Designing a minibinder against a DUF192 domain-containing protein

This site on a DUF192 domain-containing protein from Candidatus Peregrinibacteria poses a mixed chemical problem. A binder has to pair with exposed backbone, cover nonpolar side chains and accommodate charges of both signs. All structures and outcomes here are computed, and no experiment backs them.

Target sequence: MLMKHSALLIGTALLLVSCGGSSQGNVAQTGLPMKLIYLISEEKEVVAPVAVELALTDEQRSRGLQFREFLPRERGMLFIFENEEPRSFWMKDTLIPLDIIFFNGSGSYVSSASMTPCTEDPCQKYPSAGPAKYALEVVAGFTEQVGVGEGWKMAF

Starting binder, 85 residues: MKLPILALKVPSEDKIEEFKKKLEEELGDKVKKEEPDMKEILEIVKKIIKEYGMENEEGRGLEIPLLAYIDKHNLDIEKVLKVFE

Co-folded model of the target and the binder:
């Protein structure tokens, strides 16, 4: 789930007409590229493999895990941004509780948070503690169960 | 009780190297085909999982080099993960 608004939306000033032709359904996105990533403890004694769907475009990142009813423990969504900047996520239209884990451009852990579904506006925001290039969404409780925290790295 | 593939202790480098040689011996010709037969590959993977005790604590951690091998050859990770269910 992407909260950051891009200045690139300026080019869609005609959007009111162009967007009105098609309703966005309450349907989870599919067909994203899949990749295996590894979360590696600071001393490299523990590894957690995670099979992730890659959210690479603004549309994919904005849609995220919306309307998903289930996510297995070893699965996730990896949001990859063009730049390393502070990030802010929310749980609008997200039906299952999630953990989010932020990593910087070298793959080092930045921060994490447990997130609950948003049932009433305004949705709570979950910022990164610093600049992040990657955000990993996994099932709630994953971070604590695995022990992900300071000193951990993400690798492809 | 099944042990989830979440937080794995890394096996010794010697054990990983020996296991990688086994994967190459059993799967090398199969995964290098222009159109790999996933049904055949999965049967071999199931045999290897059982042979190395990966259904038990004895083989814990070898999932790491196994999954890395499958991913390296662009094979269907989801089908392999289901073998552990």
């Amino acid at each position: 789930m992407l909260m950051k608004h891009s200045a690139l939306l300026i080019g869609t000033a005609l959007l009111l007409v162009s967007c009105g032709g098609s309703s966005q359904g309450n349907v989870a996105q599919t067909g994203l590229p899949m990749k295996l990533i590894y979360l590696i403890s600071e001393e490299k004694e523990v590894v957690a493999p995670v099979a992730v769907e890659l959210a690479l475009t603004d549309e994919q990142r904005s849609r995220g895990l919306q309307f998903r009813e289930f996510l297995p423990r070893e699965r996730g969504m990896l949001f990859i941004f063009e730049n390393e900047e502070p990030r802010s996520f929310w749980m609008k239209d997200t039906l299952i509780p999630l953990d989010i884990i932020f990593f910087n451009g070298s793959g080092s852990y930045v921060s994490s948070a447990s997130m609950t579904p948003c049932t009433e506006d305004p949705c709570q925001k979950y910022p990164s503690a610093g600049p992040a290039k990657y955000a990993l969404e996994v099932v709630a409780g994953f971070t604590e169960q695995v022990g992900v925290g300071e000193g951990w790295k993400m690798a492809f | 009780m099944k042990l989830p593939i979440l937080a794995l202790k890394v096996p010794s480098e010697d054990k990983i190297e020996e296991f990688k040689k086994k994967l190459e011996e059993e799967l090398g010709d199969k995964v290098k085909k222009e159109e790999p037969d996933m049904k055949e590959i999965l049967e071999i993977v199931k045999k290897i999982i059982k042979e190395y005790g990966m259904e038990n604590e004895e083989g814990r951690g070898l999932e790491i080099p196994l999954l890395a091998y499958i991913d390296k050859h662009n094979l269907d990770i989801e089908k392999v993960l289901k073998v552990f269910e």

At the start, the binder's loop residues L8 and V10 hydrogen bond, backbone to backbone, with target V47 and E45, while L6 rests against target R73, F142 and Q145. From the binder's third helix, I64 and L67 meet target V47 and P49. Binder D71 and E78 form salt bridges with target K35 and R75, respectively. Each variant is made from, and compared with, the best design so far, called the current lead. Replacements always refer to the binder.

1. Is I5V/L67K predicted to bind worse than the starting design? Yes, far worse. Loop residue I5 and helix residue L67 both lie against target P49 beforehand, and the variant cannot be placed on the target with confidence. Shortening one side chain and charging the other probably spoils the nonpolar cover over the proline, though their effects cannot be separated.

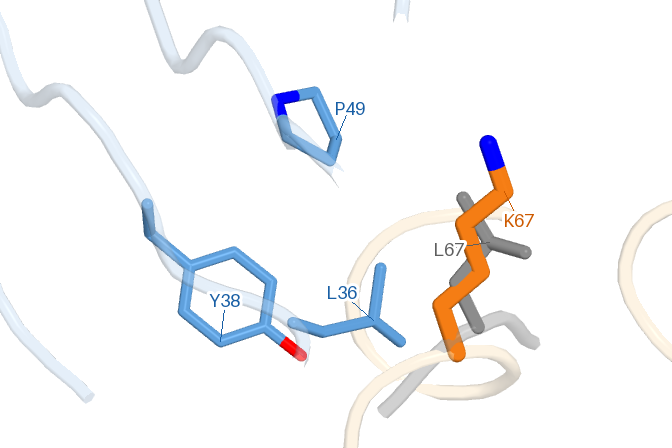
L67K is shown near target L36, Y38 and P49, with the old side chain gray, the new one orange and target residues blue. In every panel, a dashed line is a polar contact in that particular model; the text counts only contacts that most of the models share.

2. Is I5L/A68M a predicted gain, loss or wash? A gain. In the third helix, A68 only grazes target L36 and Y38, whereas the longer methionine settles against Y38. Residue 5 loosens its contact with target P49 and brushes E74, and binder E85 no longer sits near that like-charged glutamate. Methionine suits an aromatic neighbor, but neither replacement is tested alone. This variant becomes the current lead.

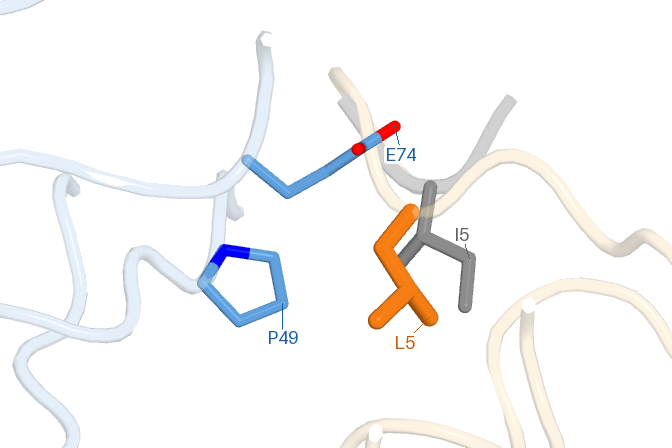
I5L is shown with target P49 and E74.

3. Does V10H/M68I model as a better, worse or equivalent binder? A far worse one. In the current lead, V10 lies against target E45 and V47, and M68 reaches Y38. The variant has no reliable bound arrangement. Histidine may be too bulky or polar beside the paired backbone, or the shorter, branched isoleucine may fall short of the tyrosine.

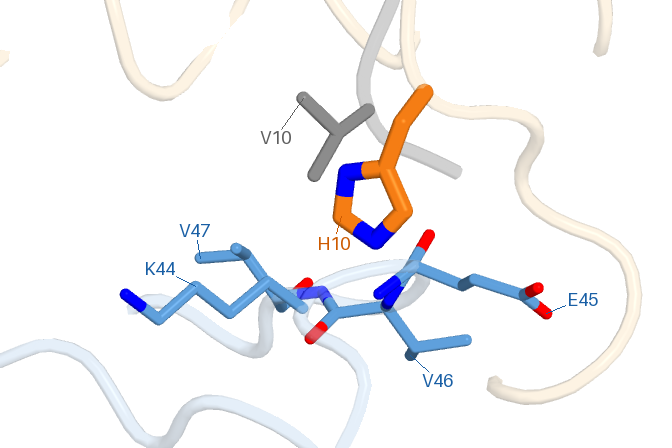
V10H, laid onto the earlier design's pose, is shown with target K44, E45, V46 and V47.

4. Does A7R improve predicted recognition of the target? No, recognition worsens. The loop alanine lightly touches target V46, V47, A48 and V146. Arginine presses against V46 and V146 and hydrogen bonds to the V146 backbone. These added contacts look favorable and do not explain the decline.

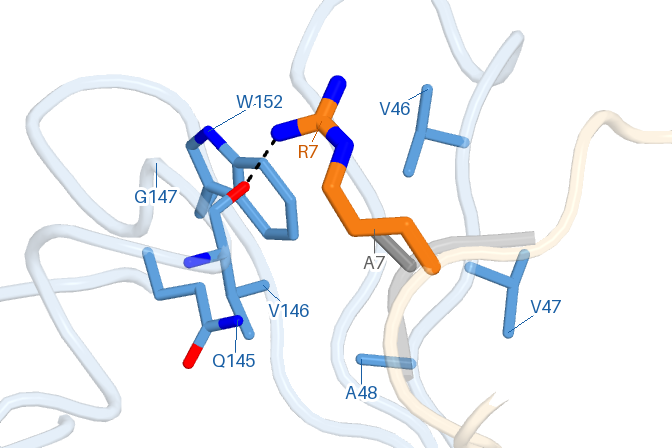
A7R is shown among target residues including V46, V47, A48 and V146.

5. Does A7V/I77M give better predicted affinity than the current lead? No, far poorer affinity. Before the change, A7 skims the target around V46 and V146, and I77 in the fourth helix just reaches target L36. Afterward, no dependable complex emerges. A branched valine may crowd the loop, but the methionine could also be responsible.

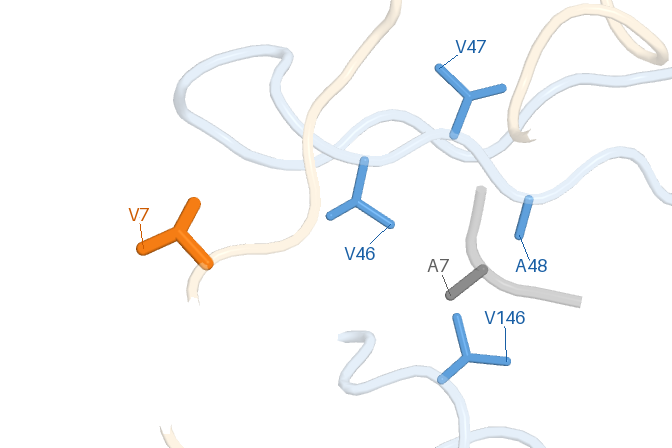
A7V, laid onto the earlier design's pose, is shown with target V46, V47, A48 and V146.

6. Is L5I/A7F expected to bind worse than the current lead? Yes, far worse. Both loop positions begin with only light contacts, L5 at target P49 and E74 and A7 near V46 and V146, and the variant's placement is uncertain. Isoleucine merely restores the starting residue, so the large phenylalanine is the likelier cause, although it is not isolated.

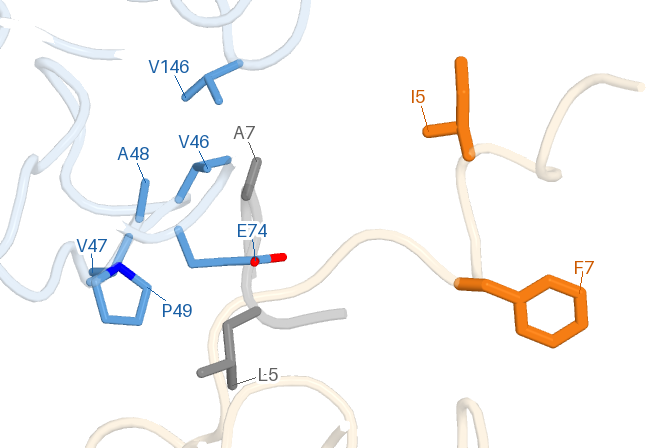
L5I/A7F, laid onto the earlier design's pose, is shown with target V46, V47, A48, P49, E74 and V146.

7. Does L3I/E63L compute as a gain, loss or wash? A gain. Neither position, in the loop or the third helix, touches the target steadily before or after. Elsewhere, binder V10 gains contact with target V46 and binder L81 with R75, although binder E85 again approaches target E74. The benefit is presumably indirect, perhaps through how the binder holds its shape. Both replacements enter the current lead.

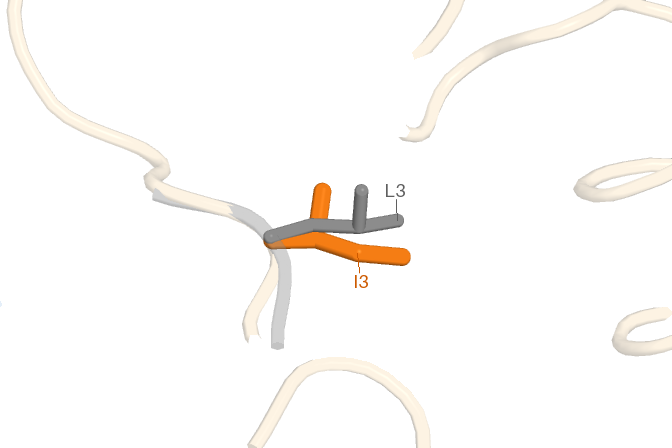
L3I is shown, with no target residue close enough to draw.

8. Is L81M predicted to be a better, worse or equivalent binder? A better one. In the fourth helix, leucine leans on target R75, whereas methionine meets target A51. Binder E85 now forms a salt bridge with R75 and loses its unfavorable proximity to E74. The flexible methionine plausibly finds a nonpolar partner while freeing the arginine for an acid. L81M joins the current lead.

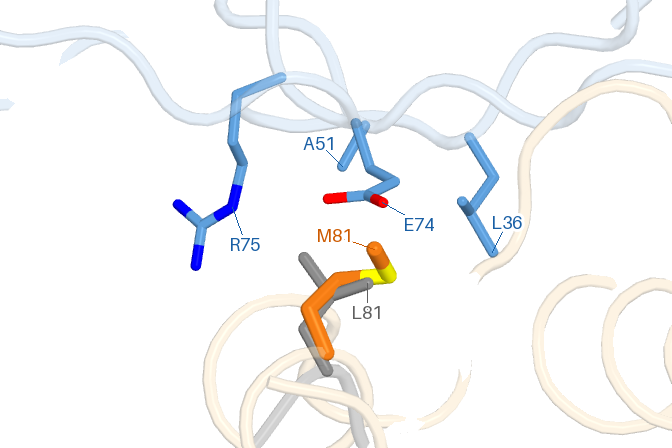
L81M is shown with target L36, A51, E74 and R75.

9. Does I16K/K20I improve computed recognition of the target? No, recognition is about the same. Both positions lie in the first helix and make no lasting target contact in either form, which probably explains why swapping charged and nonpolar side chains matters little. The current lead stays.

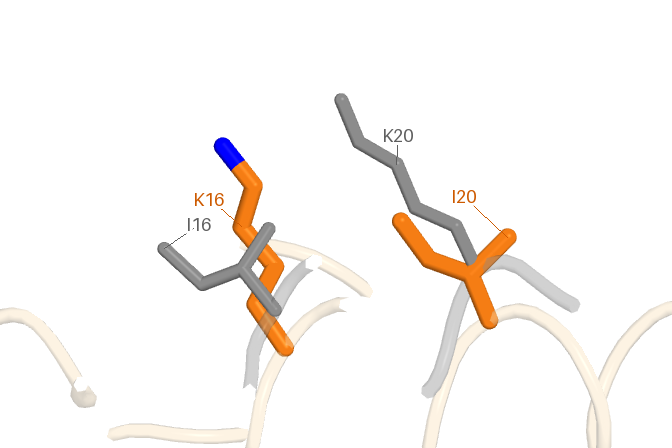
I16K/K20I is shown, with no target residue near enough to draw.

10. Does A7F/L8I raise predicted affinity above that of the current lead? No, it is far poorer. Despite its size, F7 only brushes target V46, V47 and V146. I8 keeps leucine's backbone bond to target V47 and its contact with P49, which binder I64 now also meets. Binder V10, however, loses its packing against target E45 and V46, suggesting that one or both replacements shift the loop.

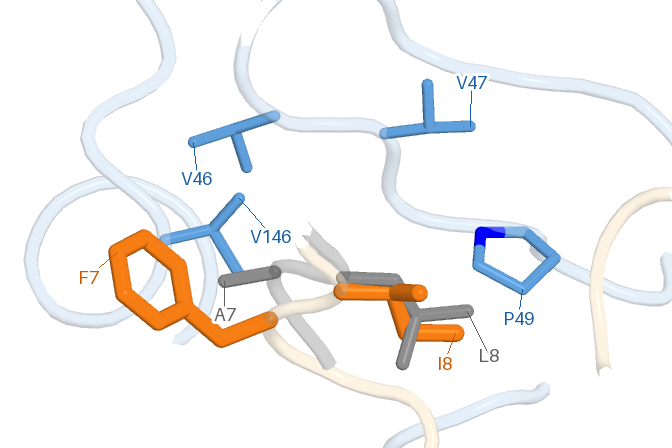
A7F/L8I is shown with target V46, V47, P49 and V146.

11. Is V10T/L67F modelled as binding worse than the current lead? Yes, worse. Threonine keeps the backbone pairing with target E45 and adds hydrogen bonds to the K44 and E45 backbone, but gives up valine's packing against E45, V46 and V47. F67 adds target Y38 to leucine's contacts with L36 and P49, while binder D71 loses its packing against L36. The new contacts apparently fail to repay those lost, though either replacement could be responsible.

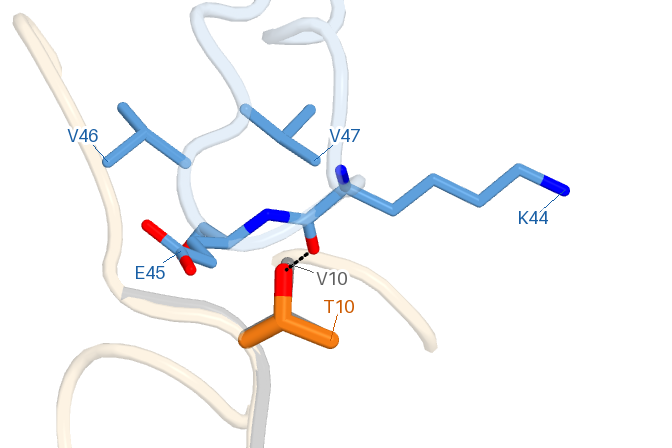
V10T is shown with target K44, E45, V46 and V47.

12. On the present background, is A7R a predicted gain, loss or wash? A wash. As in variant 4, arginine turns alanine's light touches into firmer contact with target V46 and V146, plus a hydrogen bond to the V146 backbone. Binder V10 loses contact with V46, which may offset this. The milder outcome suggests that a replacement's effect depends on the surrounding design. A7 is retained.

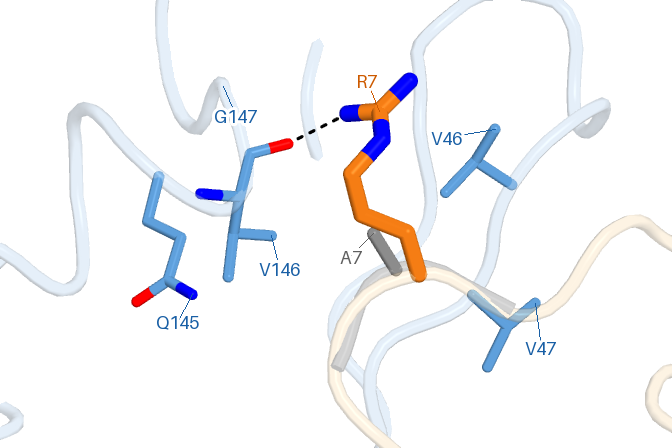
A7R is shown with target V46, V47, Q145, V146 and G147.

13. Does K9F/L67I come out as a better, worse or equivalent binder in prediction? Far worse. In the current lead, loop residue K9 grazes target E45, and L67 covers L36 and P49. The variant settles into no trustworthy position. Losing a positive charge near the glutamate could matter, as could isoleucine's branching close to the helix backbone.

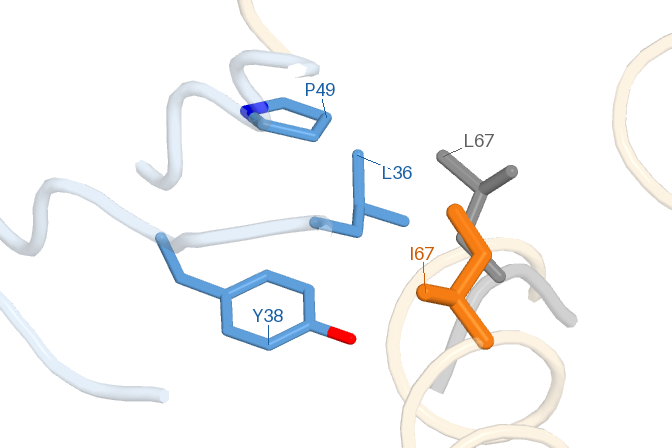
L67I is shown with target L36, Y38 and P49.

14. Does L6F/L8F improve predicted recognition? No, recognition worsens greatly. L6 nestles against target R73, F142, Q145 and V146, but F6 leaves them and only skims V47, A48, P49 and E74. F8 retains leucine's contacts with target V47 and P49. Binder M1 and I64 gain contacts, while L5 and V10 lose some. The ring at position 6 seems not to fit the leucine's niche, though F8 may contribute.

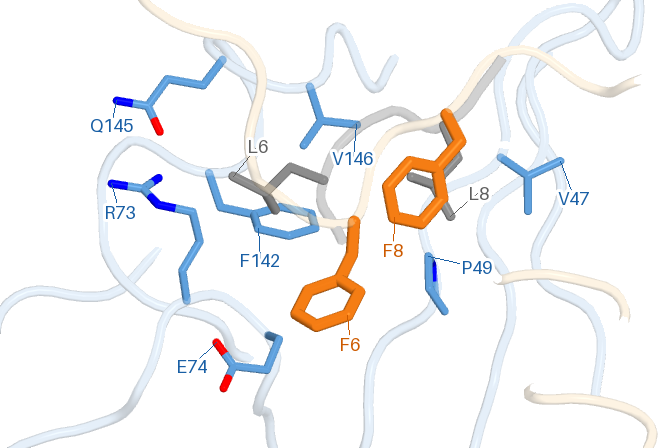
L6F/L8F is shown with target V47, P49, R73, E74, F142, Q145 and V146.

15. Does A7E give better predicted affinity than the current lead? No, far poorer affinity. Glutamate trades alanine's light contacts for packing against target V146. Binder L6 loses target Q145 and binder V10 loses V46, although binder E78 gains M34. An acid probably sits badly among these valines, with no positive partner and without the backbone hydrogen bond that arginine makes.

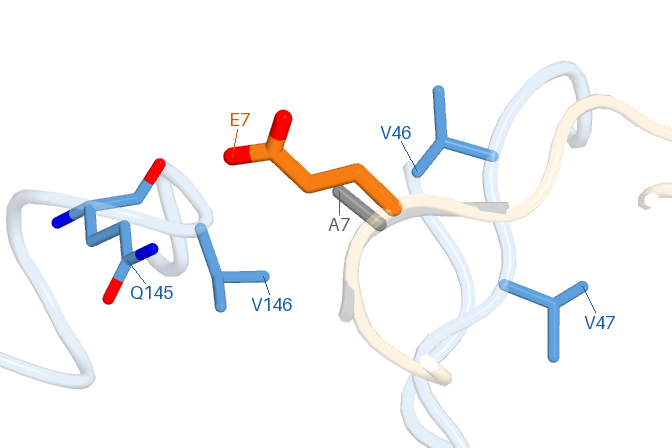
A7E is shown with target V46, V47, Q145 and V146.

16. Is M68W/E85W predicted to bind worse than the current lead? Yes, far worse. Methionine's packing against target Y38 gives way to a hydrogen bond involving backbone. At the binder's C-terminus, W85 lies against target E74 and hydrogen bonds to it, but the salt bridge with R75 is gone. The large rings seem poor substitutes for those interactions, though the cost cannot be divided between them.

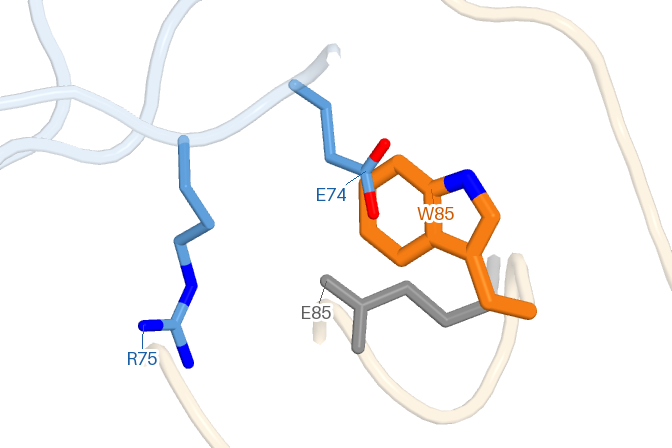
E85W is shown with target E74 and R75.

17. Is L8I/E78R a computed gain, loss or wash? A large loss. I8 preserves the contacts with target V47 and P49, while binder I64 gains P49 and binder V10 loses V46. In the fourth helix, R78 reaches target M34 and the L32 backbone, but puts a positive charge beside R75, where glutamate formed a salt bridge. Repulsion is a natural explanation, yet L8I also appears in the poorly ranked variant 10.

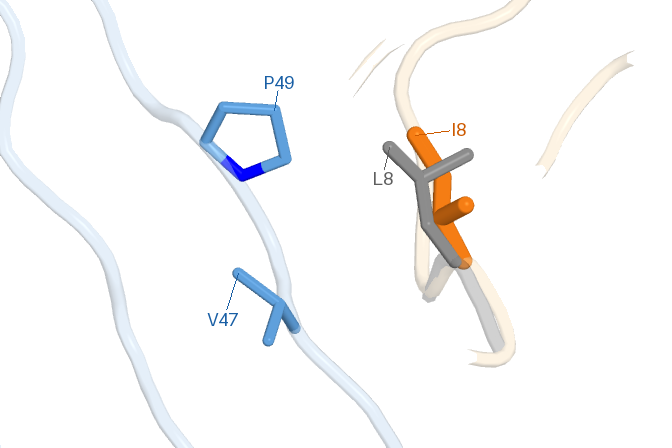
L8I is shown with target V47 and P49.

The best design overall is variant 8, carrying L3I/I5L/E63L/A68M/L81M. It is predicted to bind far better than the start, with a confidently modelled interface.

Final binder: MKIPLLALKVPSEDKIEEFKKKLEEELGDKVKKEEPDMKEILEIVKKIIKEYGMENEEGRGLLIPLLMYIDKHNLDIEKVMKVFE

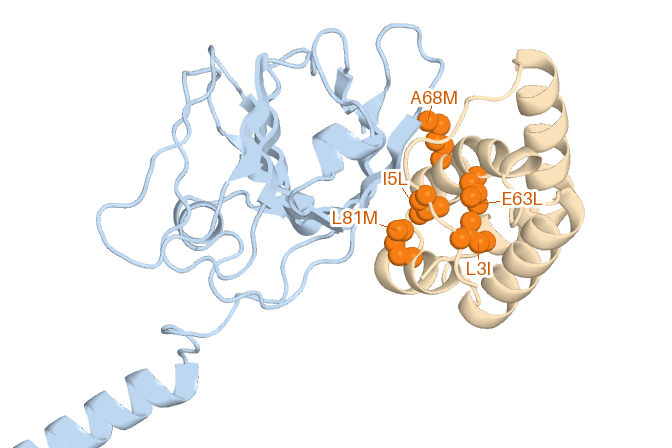
The whole final complex is shown with the target pale blue, the binder pale orange and side chains that differ from the start as orange spheres.

For this target, the predictions favor a binder loop that pairs its backbone with target E45 and V47 and carries modest aliphatic side chains. Binder L5 and L8 cover target P49, L6 fits against R73, F142, Q145 and V146, and V10 lies along E45 to V47. Alanine suffices at binder position 7, where arginine at best breaks even.

On the binder's helices, the predictions favor nonpolar cover for the target's strands: I64 at V47, L67 at L36 and P49, I77 at L36, and flexible methionines at 68 and 81 for Y38 and A51. They also favor acids facing the target's positive charges, with binder D71 at K35, and E78 and E85 at R75.

The predictions disfavor an acid at binder position 7. With less certainty, because these replacements come in pairs, they also disfavor aromatic residues along the binding loop, substitutes for binder L8, L67 or M68, and loss of the acids facing target R75. Added contacts or hydrogen bonds alone do not ensure better predicted binding.